# Mutations in a minibinder against TBC1D23

The target was TBC1D23 from Flustrina, possibly a single domain of the protein.

Target sequence: MDKSKRRQLYTRDSTAQLMALGSSGMTDERSEIGTVMLLKDISESKSTRFHCDCEHVKDSEQLIPSYLVVTDKYLYVLRMTEQENRYIVKLRRQISTIMKITKKARAPDVIKIEYGSRDQTDTHITDTDKFRIPKKADTFIHVLKSIRSSPSPPRSST

Starting minibinder: MKKLTRKEFDKAEEQLFKKALKIFDDDELEIIWQFVDGVLFVEFTDAKTGKKLFIAFEPKEDEQ

A model of the two together, with the target as the first chain:
């Protein structure tokens, strides 16, 4: 019974987050998971570096139609809703935690990304994603490399 | 460690990829990008033979 309520919990979490903020904007600490993104807002945002359709490859090898968005700080994995050009955030990854990207020549549309942290001598992988990105996989990698390998941006006063 | 702009890095990676395609079996070629303490490592690996080609660089700001 409790497991069958995933859809209802998902919708409630998104709505509760928006309502609970009052006059304040959402904070990073609260996570954007379950919130709505509109394609128009994604396309018009100056922080968006890349966006496209993809398939998110699950551990079971199930292919789930998804939407990727890359910003200066985050990689988002979005799911389609019944409404066209409206998406729900399913995953948010910090680009600064990308440790390794792998592509095989025999499957050039399939990209594996490993996230984690590094101590003195060891890399500790905390998460792995695999995506199938027809036609745009190389552009996606290029964008991630550019962000991950950039010099530090100017510090803004906050 | 060599510091490269993005253009220099992309060119060096492309040249190394072309070399890997001539030397390695395309079906078993893997391209691996690794990020270590501000250094980008790029490796082209033939999974059948274990042969590898690599380049490592630190990014630098583009010229104005």
């Amino acid at each position: 019974m409790d497991k069958s309520k995933r859809r209802q919990l998902y919708t409630r979490d998104s709505t509760a987050q928006l309502m609970a903020l009052g006059s304040s904007g959402m904070t990073d600490e609260r996570s954007e998971i379950g919130t709505v993104m509109l394609l128009k807002d994604i396309s018009e945002s100056k922080s968006t570096r890349f966006h496209c359709d993809c398939e998110h490859v699950k551990d079971s090898e199930q292919l789930i139609p998804s939407y990727l968005v890359v910003t200066d700080k985050y990689l988002y994995v979005l799911r389609m809703t019944e409404q066209e050009n409206r998406y729900i955030v399913k995953l948010r990854r910090q680009i600064s935690t990308i440790m390794k990207i792998t592509k095989k020549a025999r499957a050039p549309d399939v990209i594996k990304i490993e996230y984690g942290s590094r101590d003195q001598t060891d890399t500790h992988i905390t998460d792995t994603d695999k995506f199938r990105i027809p036609k745009k996989a190389d552009t996606f990698i290029h964008v991630l490399k550019s962000i991950r390998s950039s010099p530090s941006p100017p510090r803004s006063s906050t | 460690m060599k510091k490269l702009t993005r253009k220099e890095f992309d060119k060096a990676e492309e040249q190394l990829f072309k070399k890997a395609l001539k030397i390695f079996d395309d079906d078993e070629l893997e391209i691996i990008w690794q990020f270590v303490d501000g250094v980008l490592f790029v490796e082209f690996t033939d999974a059948k033979t274990g042969k590898k080609l690599f380049i490592a660089f630190e990014p630098k700001e583009d010229e104005q």

All structures and outcomes here come from computed predictions of the interface, and none was tested experimentally.

## Design 1: W33L

W33L gave weaker predicted binding than the starting design. In the binder's first strand, W33 made a backbone hydrogen bond to target I101 and rested against target I101, I141 and K145. Leucine kept the hydrogen bond and the latter two contacts but lost the packing against I101.

The smaller side chain probably filled the space between the target's strand and helix less well. New contacts from binder D27 to target R106 and binder L40 to target K145 did not compensate.

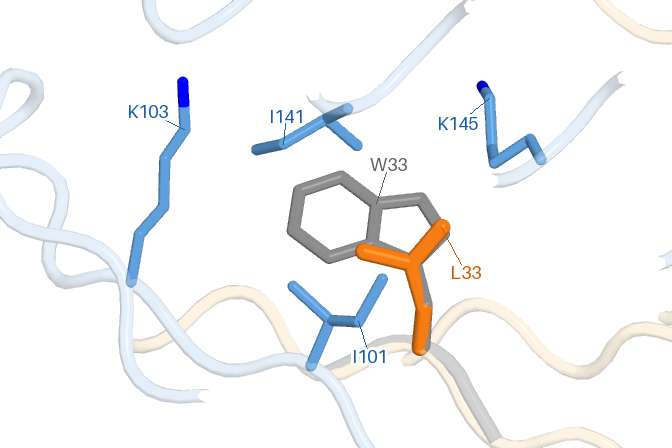
W33L near target I101, K103, I141 and K145, with the old side chain in gray, the new one in orange and target residues in blue. Only one of the repeated predictions is pictured each time, with dashes for its possible hydrogen bonds; a bond that most other predictions lack is treated as absent in the text.

## Design 2: I31Y

The calculation disfavored I31Y. Binder I31, in the same strand, formed a backbone hydrogen bond with target K103. Tyrosine preserved it and added packing against target K103 and A105, so the contacts do not explain the drop. Isoleucine is β-branched and well suited to strands, which may have mattered more than the added surface.

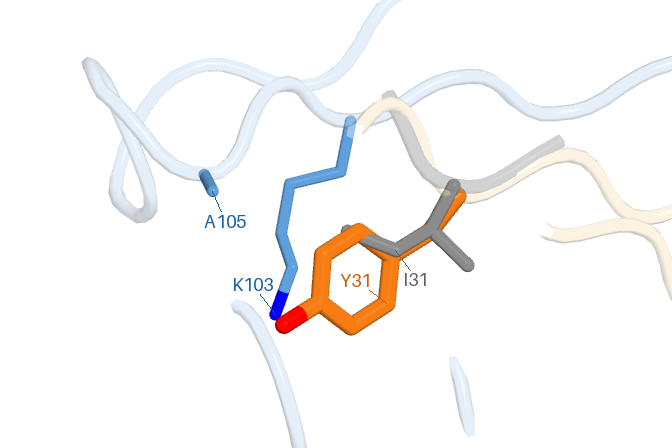
I31Y beside target K103 and A105.

## Design 3: P59A

Predicted binding was essentially unchanged by P59A. The proline, in a loop near the binder's C terminus, leaned on S149 of the target helix, whereas alanine only grazed it. That contact apparently contributed little, and the starting design remained the running best.

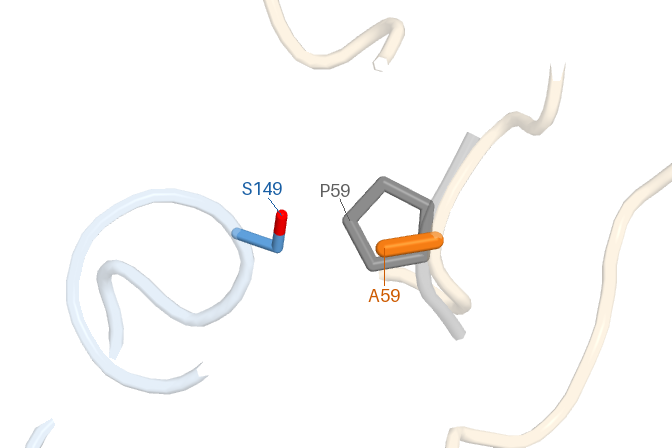
P59A next to target S149.

## Design 4: D27E/F35Y

With D27E/F35Y, predicted binding weakened. Binder loop position 27 only brushed target R106, whether it held aspartate or glutamate. The larger change was in the binder's first strand, where F35 had nestled among target I98, M99, I101, K145 and R148. Tyrosine retained the backbone hydrogen bond to M99, but packed only against R148.

That site is lined by hydrophobic residues and the aliphatic stems of basic side chains, so an added hydroxyl may have been hard to accommodate. F35Y is the likelier cause, although it was not tested alone.

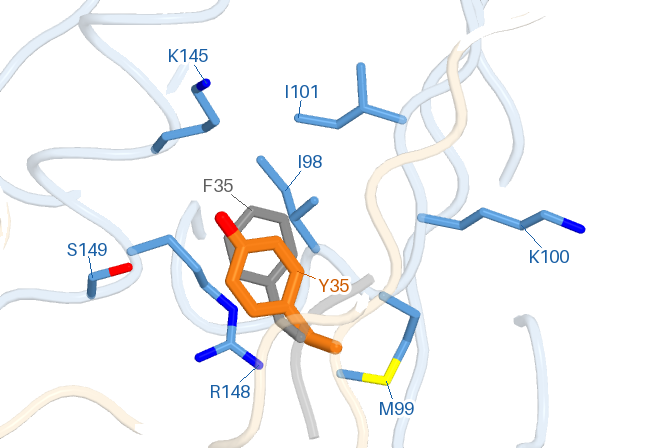
F35Y among target I98, M99, K100, I101, K145, R148 and S149.

## Design 5: E28M/P59L

E28M/P59L was disfavored relative to the running best. Both mutations were in binder loops. E28 had made marginal contact with target R106, which methionine did not maintain, and leucine at 59 only skimmed target S149.

Alanine had loosened the same S149 contact at no evident cost, so that loss is an unlikely explanation. Removing an acid near a basic target residue, or adding exposed hydrophobic side chains, might have hurt, but the pair cannot be separated.

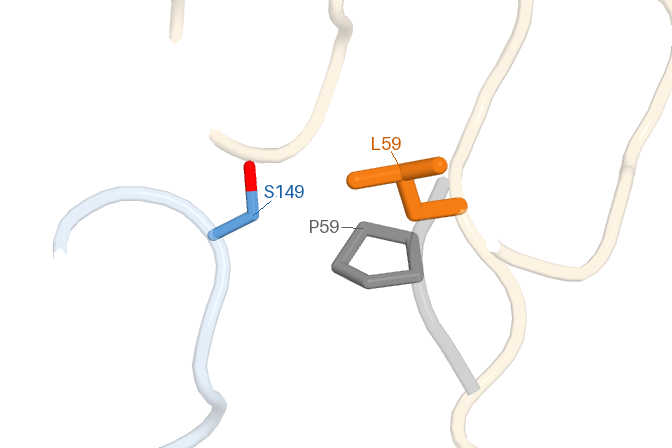
P59L next to target S149.

## Design 6: F9M

F9M made no appreciable difference to the calculation. Neither phenylalanine nor methionine at this position in the binder's first helix engaged the target consistently. Neighboring binder D10 gained a salt bridge to target K145, but the design was no better for it and was not kept.

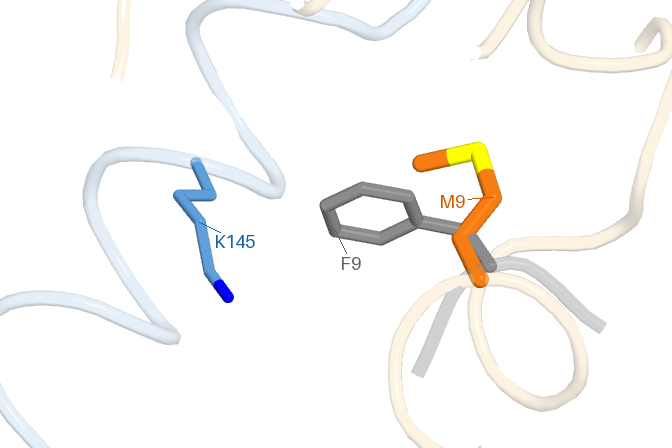
F9M, with target K145 drawn.

## Design 7: R6N

R6N left predicted binding about level with the running best. In the binder's first helix, R6 had lain against target S146, while the shorter asparagine made only glancing contact with target S146 and S149. The salt bridge between binder D10 and target K145 appeared again. Arginine seemed to offer little here that a small polar residue could not.

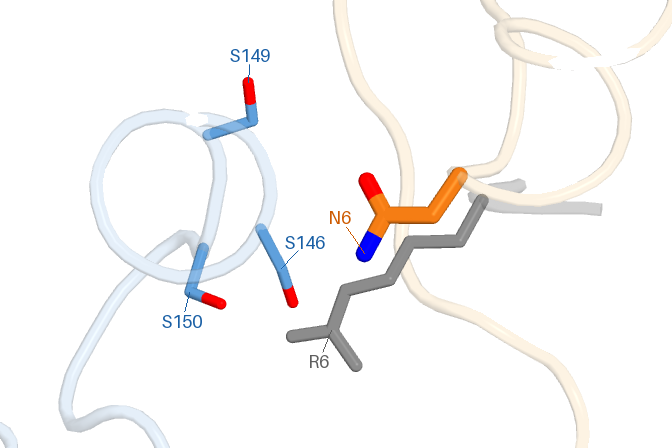
R6N near target S146, S149 and S150.

## Design 8: F35E

The calculation strongly disfavored F35E, and the binder could no longer be placed reliably on the target. The mutation removed the ring that had sat against target I98, M99 and I101 and alongside target K145 and R148.

A glutamate might look attractive near lysine and arginine. The result suggests that this site instead called for nonpolar surface, and that burying a carboxylate there was costly.

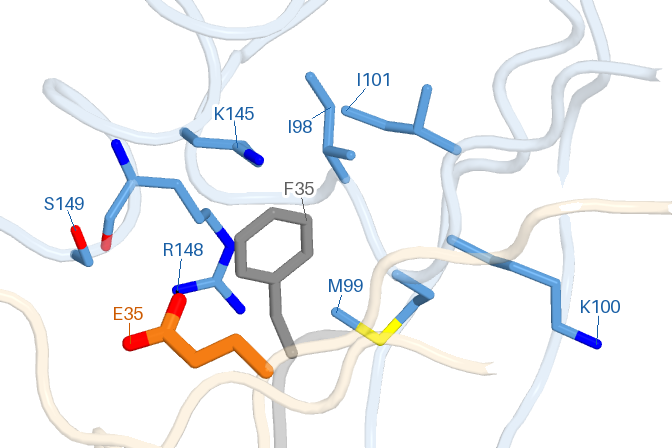
F35E with target I98, M99, K100, I101, K145, R148 and S149.

## Design 9: I32W/W33E

Predicted binding was much weaker for I32W/W33E, with no dependable model of the complex. Binder I32 had lain against target K100, and W33 had covered target I101, I141 and K145.

Neighboring side chains in a strand point to opposite faces, so a tryptophan at 32 would not be expected to replace the one lost at 33. Putting a charge against the target's isoleucines is a plausible cause, though the added bulk at 32 may also have contributed.

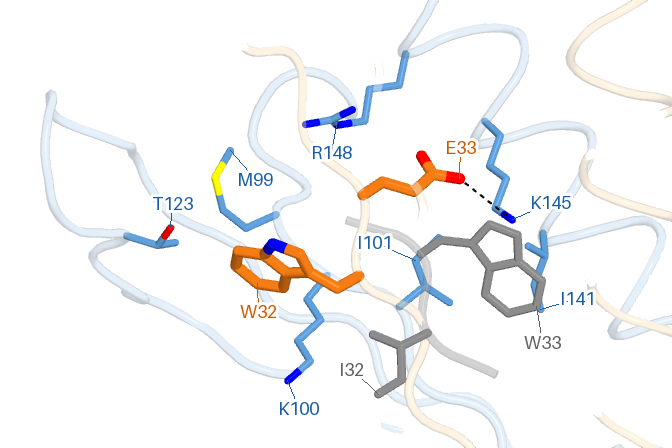
I32W/W33E with target M99, K100, I101, T123, I141, K145 and R148.

## Design 10: D26E

D26E was favored by the calculation and became the running best. This binder loop residue made only faint contact with target A105 and R106, both before and after the mutation. Glutamate keeps the negative charge and reaches farther, which could suit a basic target loop, but the contacts showed no clear reason for the gain.

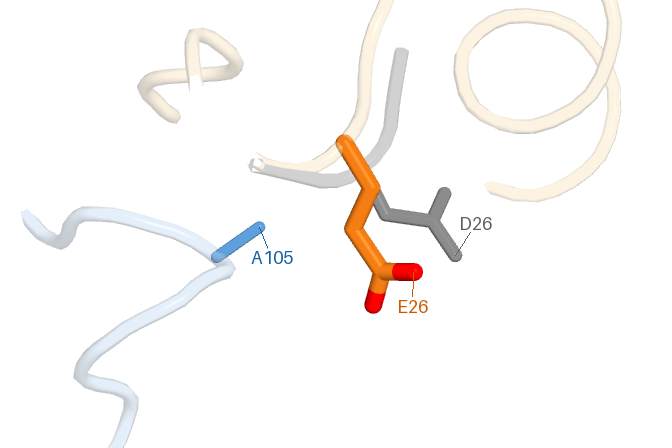
D26E near target A105.

## Design 11: K3R/R6L

Adding K3R/R6L to the D26E design strengthened predicted binding, and both mutations were carried forward in the new running best. Position 3, in the binder's N-terminal loop, stayed clear of the target with either residue. R6 had only grazed target S146 in this background, whereas leucine settled against H142, K145 and S146 on the target helix.

Leucine probably supplied a compact nonpolar surface that neither arginine nor asparagine had offered. Charge removal alone seems insufficient, given the neutral result for R6N. The contacts point to R6L, but a contribution from K3R cannot be excluded.

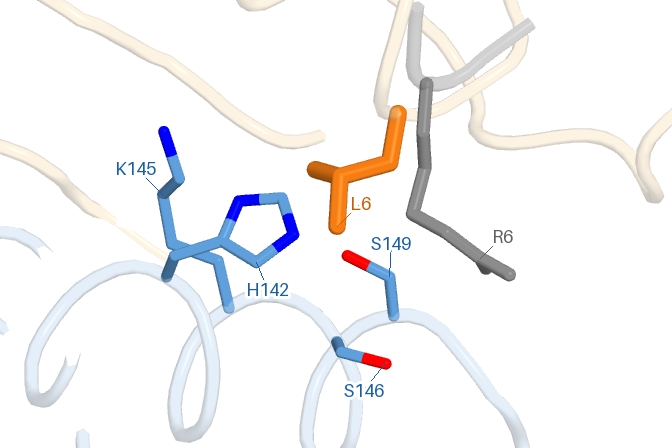
R6L with target H142, K145, S146 and S149.

## Design 12: V39I

The calculation was indifferent to V39I, so the running best stayed D26E/K3R/R6L. Position 39, in the binder's second strand, had no lasting contact with the target as valine or isoleucine. Elsewhere, binder D27 gained packing and a salt bridge with target R106. As with D10 earlier, an extra ion pair did not bring a better prediction.

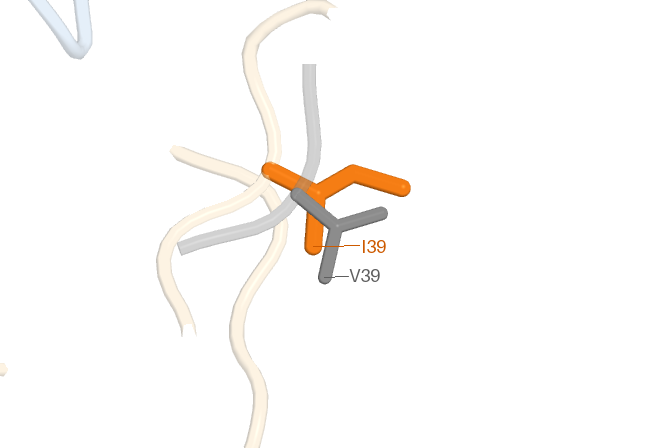
V39I, with no target residue close enough to be drawn.

## Design 13: W33K/F35Y

W33K/F35Y was heavily disfavored, and the modelled binding mode became unreliable. In the running best, binder W33 contacted target I101, K103, I141 and K145, while binder F35 contacted target I98, I101, K145 and R148.

Lysine at 33 would bring a positive charge near the target's own lysines while giving up the broad indole surface. Tyrosine would add polarity to the adjoining site. Either or both could have undermined the interface.

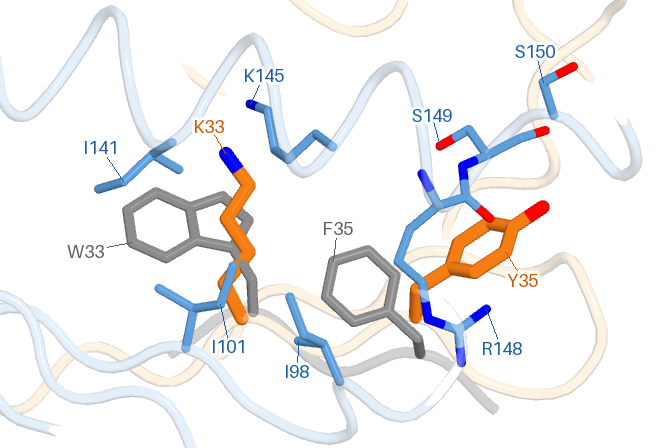
W33K/F35Y laid onto the earlier design's pose, with target I98, I101, I141, K145, R148, S149 and S150.

## Design 14: Q34R/F35Y

Predicted binding fell sharply with Q34R/F35Y. Binder Q34 had made light contact with target M99 and K100. Arginine lay against K100, bringing two positive charges close together. Tyrosine at 35 kept the backbone hydrogen bond to target M99 and contacts with target I98 and R148, but lost those with I101 and K145.

Repulsion and poorer packing may have compounded each other. Every design containing F35Y was disfavored, though each also carried another mutation.

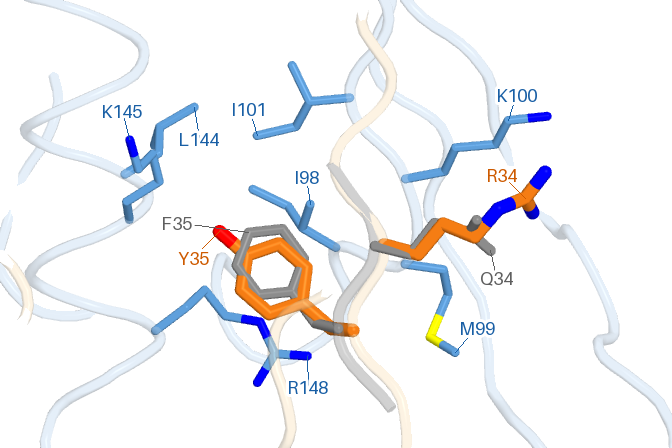
Q34R/F35Y with target I98, M99, K100, I101, L144, K145 and R148.

## Design 15: E30D/I32V

For E30D/I32V, predicted binding was far weaker than for the running best. Each mutation shortened a side chain in the binder's first strand by one carbon. D30 still met target K104, and V32 kept the contact with target K100 while adding T102. Between them, binder I31 lost its packing against target A105.

These modest changes do not readily account for so large a drop. Aspartate is a poor strand former and may have disturbed the pairing with the target, but neither mutation was isolated.

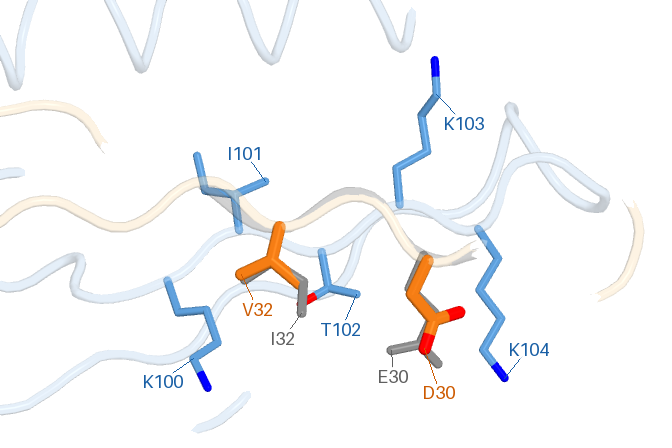
E30D/I32V along target K100, I101, T102, K103 and K104.

## Design 16: W33L/F35W

The calculation disfavored W33L/F35W. Leucine at binder position 33 kept the backbone hydrogen bond to target I101 but packed only against target K145, giving up I101, K103 and I141. Tryptophan at 35 reproduced the contacts of phenylalanine, including the hydrogen bond to target M99.

W33L had already been disfavored alone, so it could explain this result. The larger ring at 35 did not rescue it, and the effect of F35W by itself remained unknown.

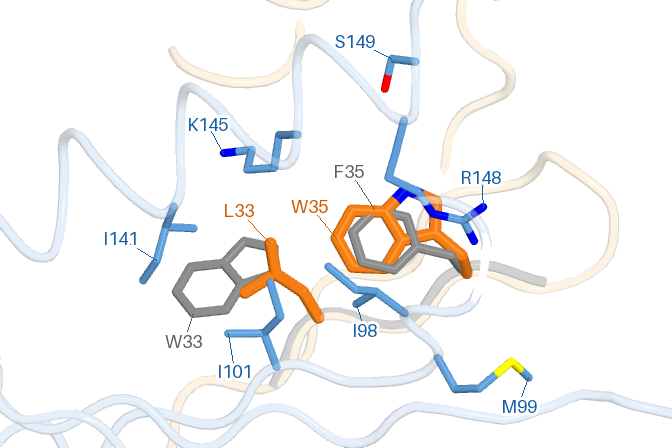
W33L/F35W with target I98, M99, I101, I141, K145, R148 and S149.

## The overall best design

The best design was K3R/R6L/D26E, with a confidently modelled interface and much stronger predicted binding than the starting design.

Final sequence: MKRLTLKEFDKAEEQLFKKALKIFDEDELEIIWQFVDGVLFVEFTDAKTGKKLFIAFEPKEDEQ

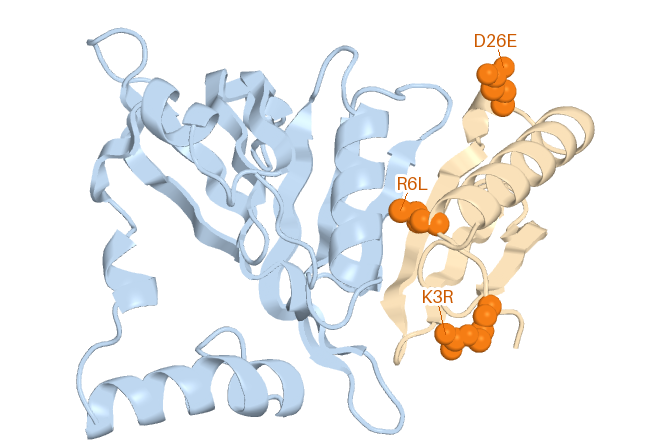
The whole final complex, with the target in pale blue, the binder in pale orange and the side chains that differ from the start as orange spheres.

## What this target wants from a binder

The predictions favored a binder strand paired with the target through backbone hydrogen bonds from L29, I31, W33 and F35 to target A105, K103, I101 and M99, respectively. Tryptophan at 33 and phenylalanine at 35 appeared central, covering the nonpolar surface between the target's strand and helix. Isoleucine was preferred to tyrosine at 31, and E30 and I32 were best left as they were.

On the binder helix, the favored design placed leucine at 6 against target H142, K145 and S146, with D10 and E13 forming salt bridges to K145. Glutamate was preferred to aspartate at loop position 26, while positions 9, 39 and 59 tolerated the single substitutions tried.

The calculations argued against a smaller side chain at 33 and against charges at 33 or 35, despite the basic residues nearby. Less conclusively, they also disfavored tyrosine at 35, a positive charge at 34 beside target K100, and shortening 30 and 32 together.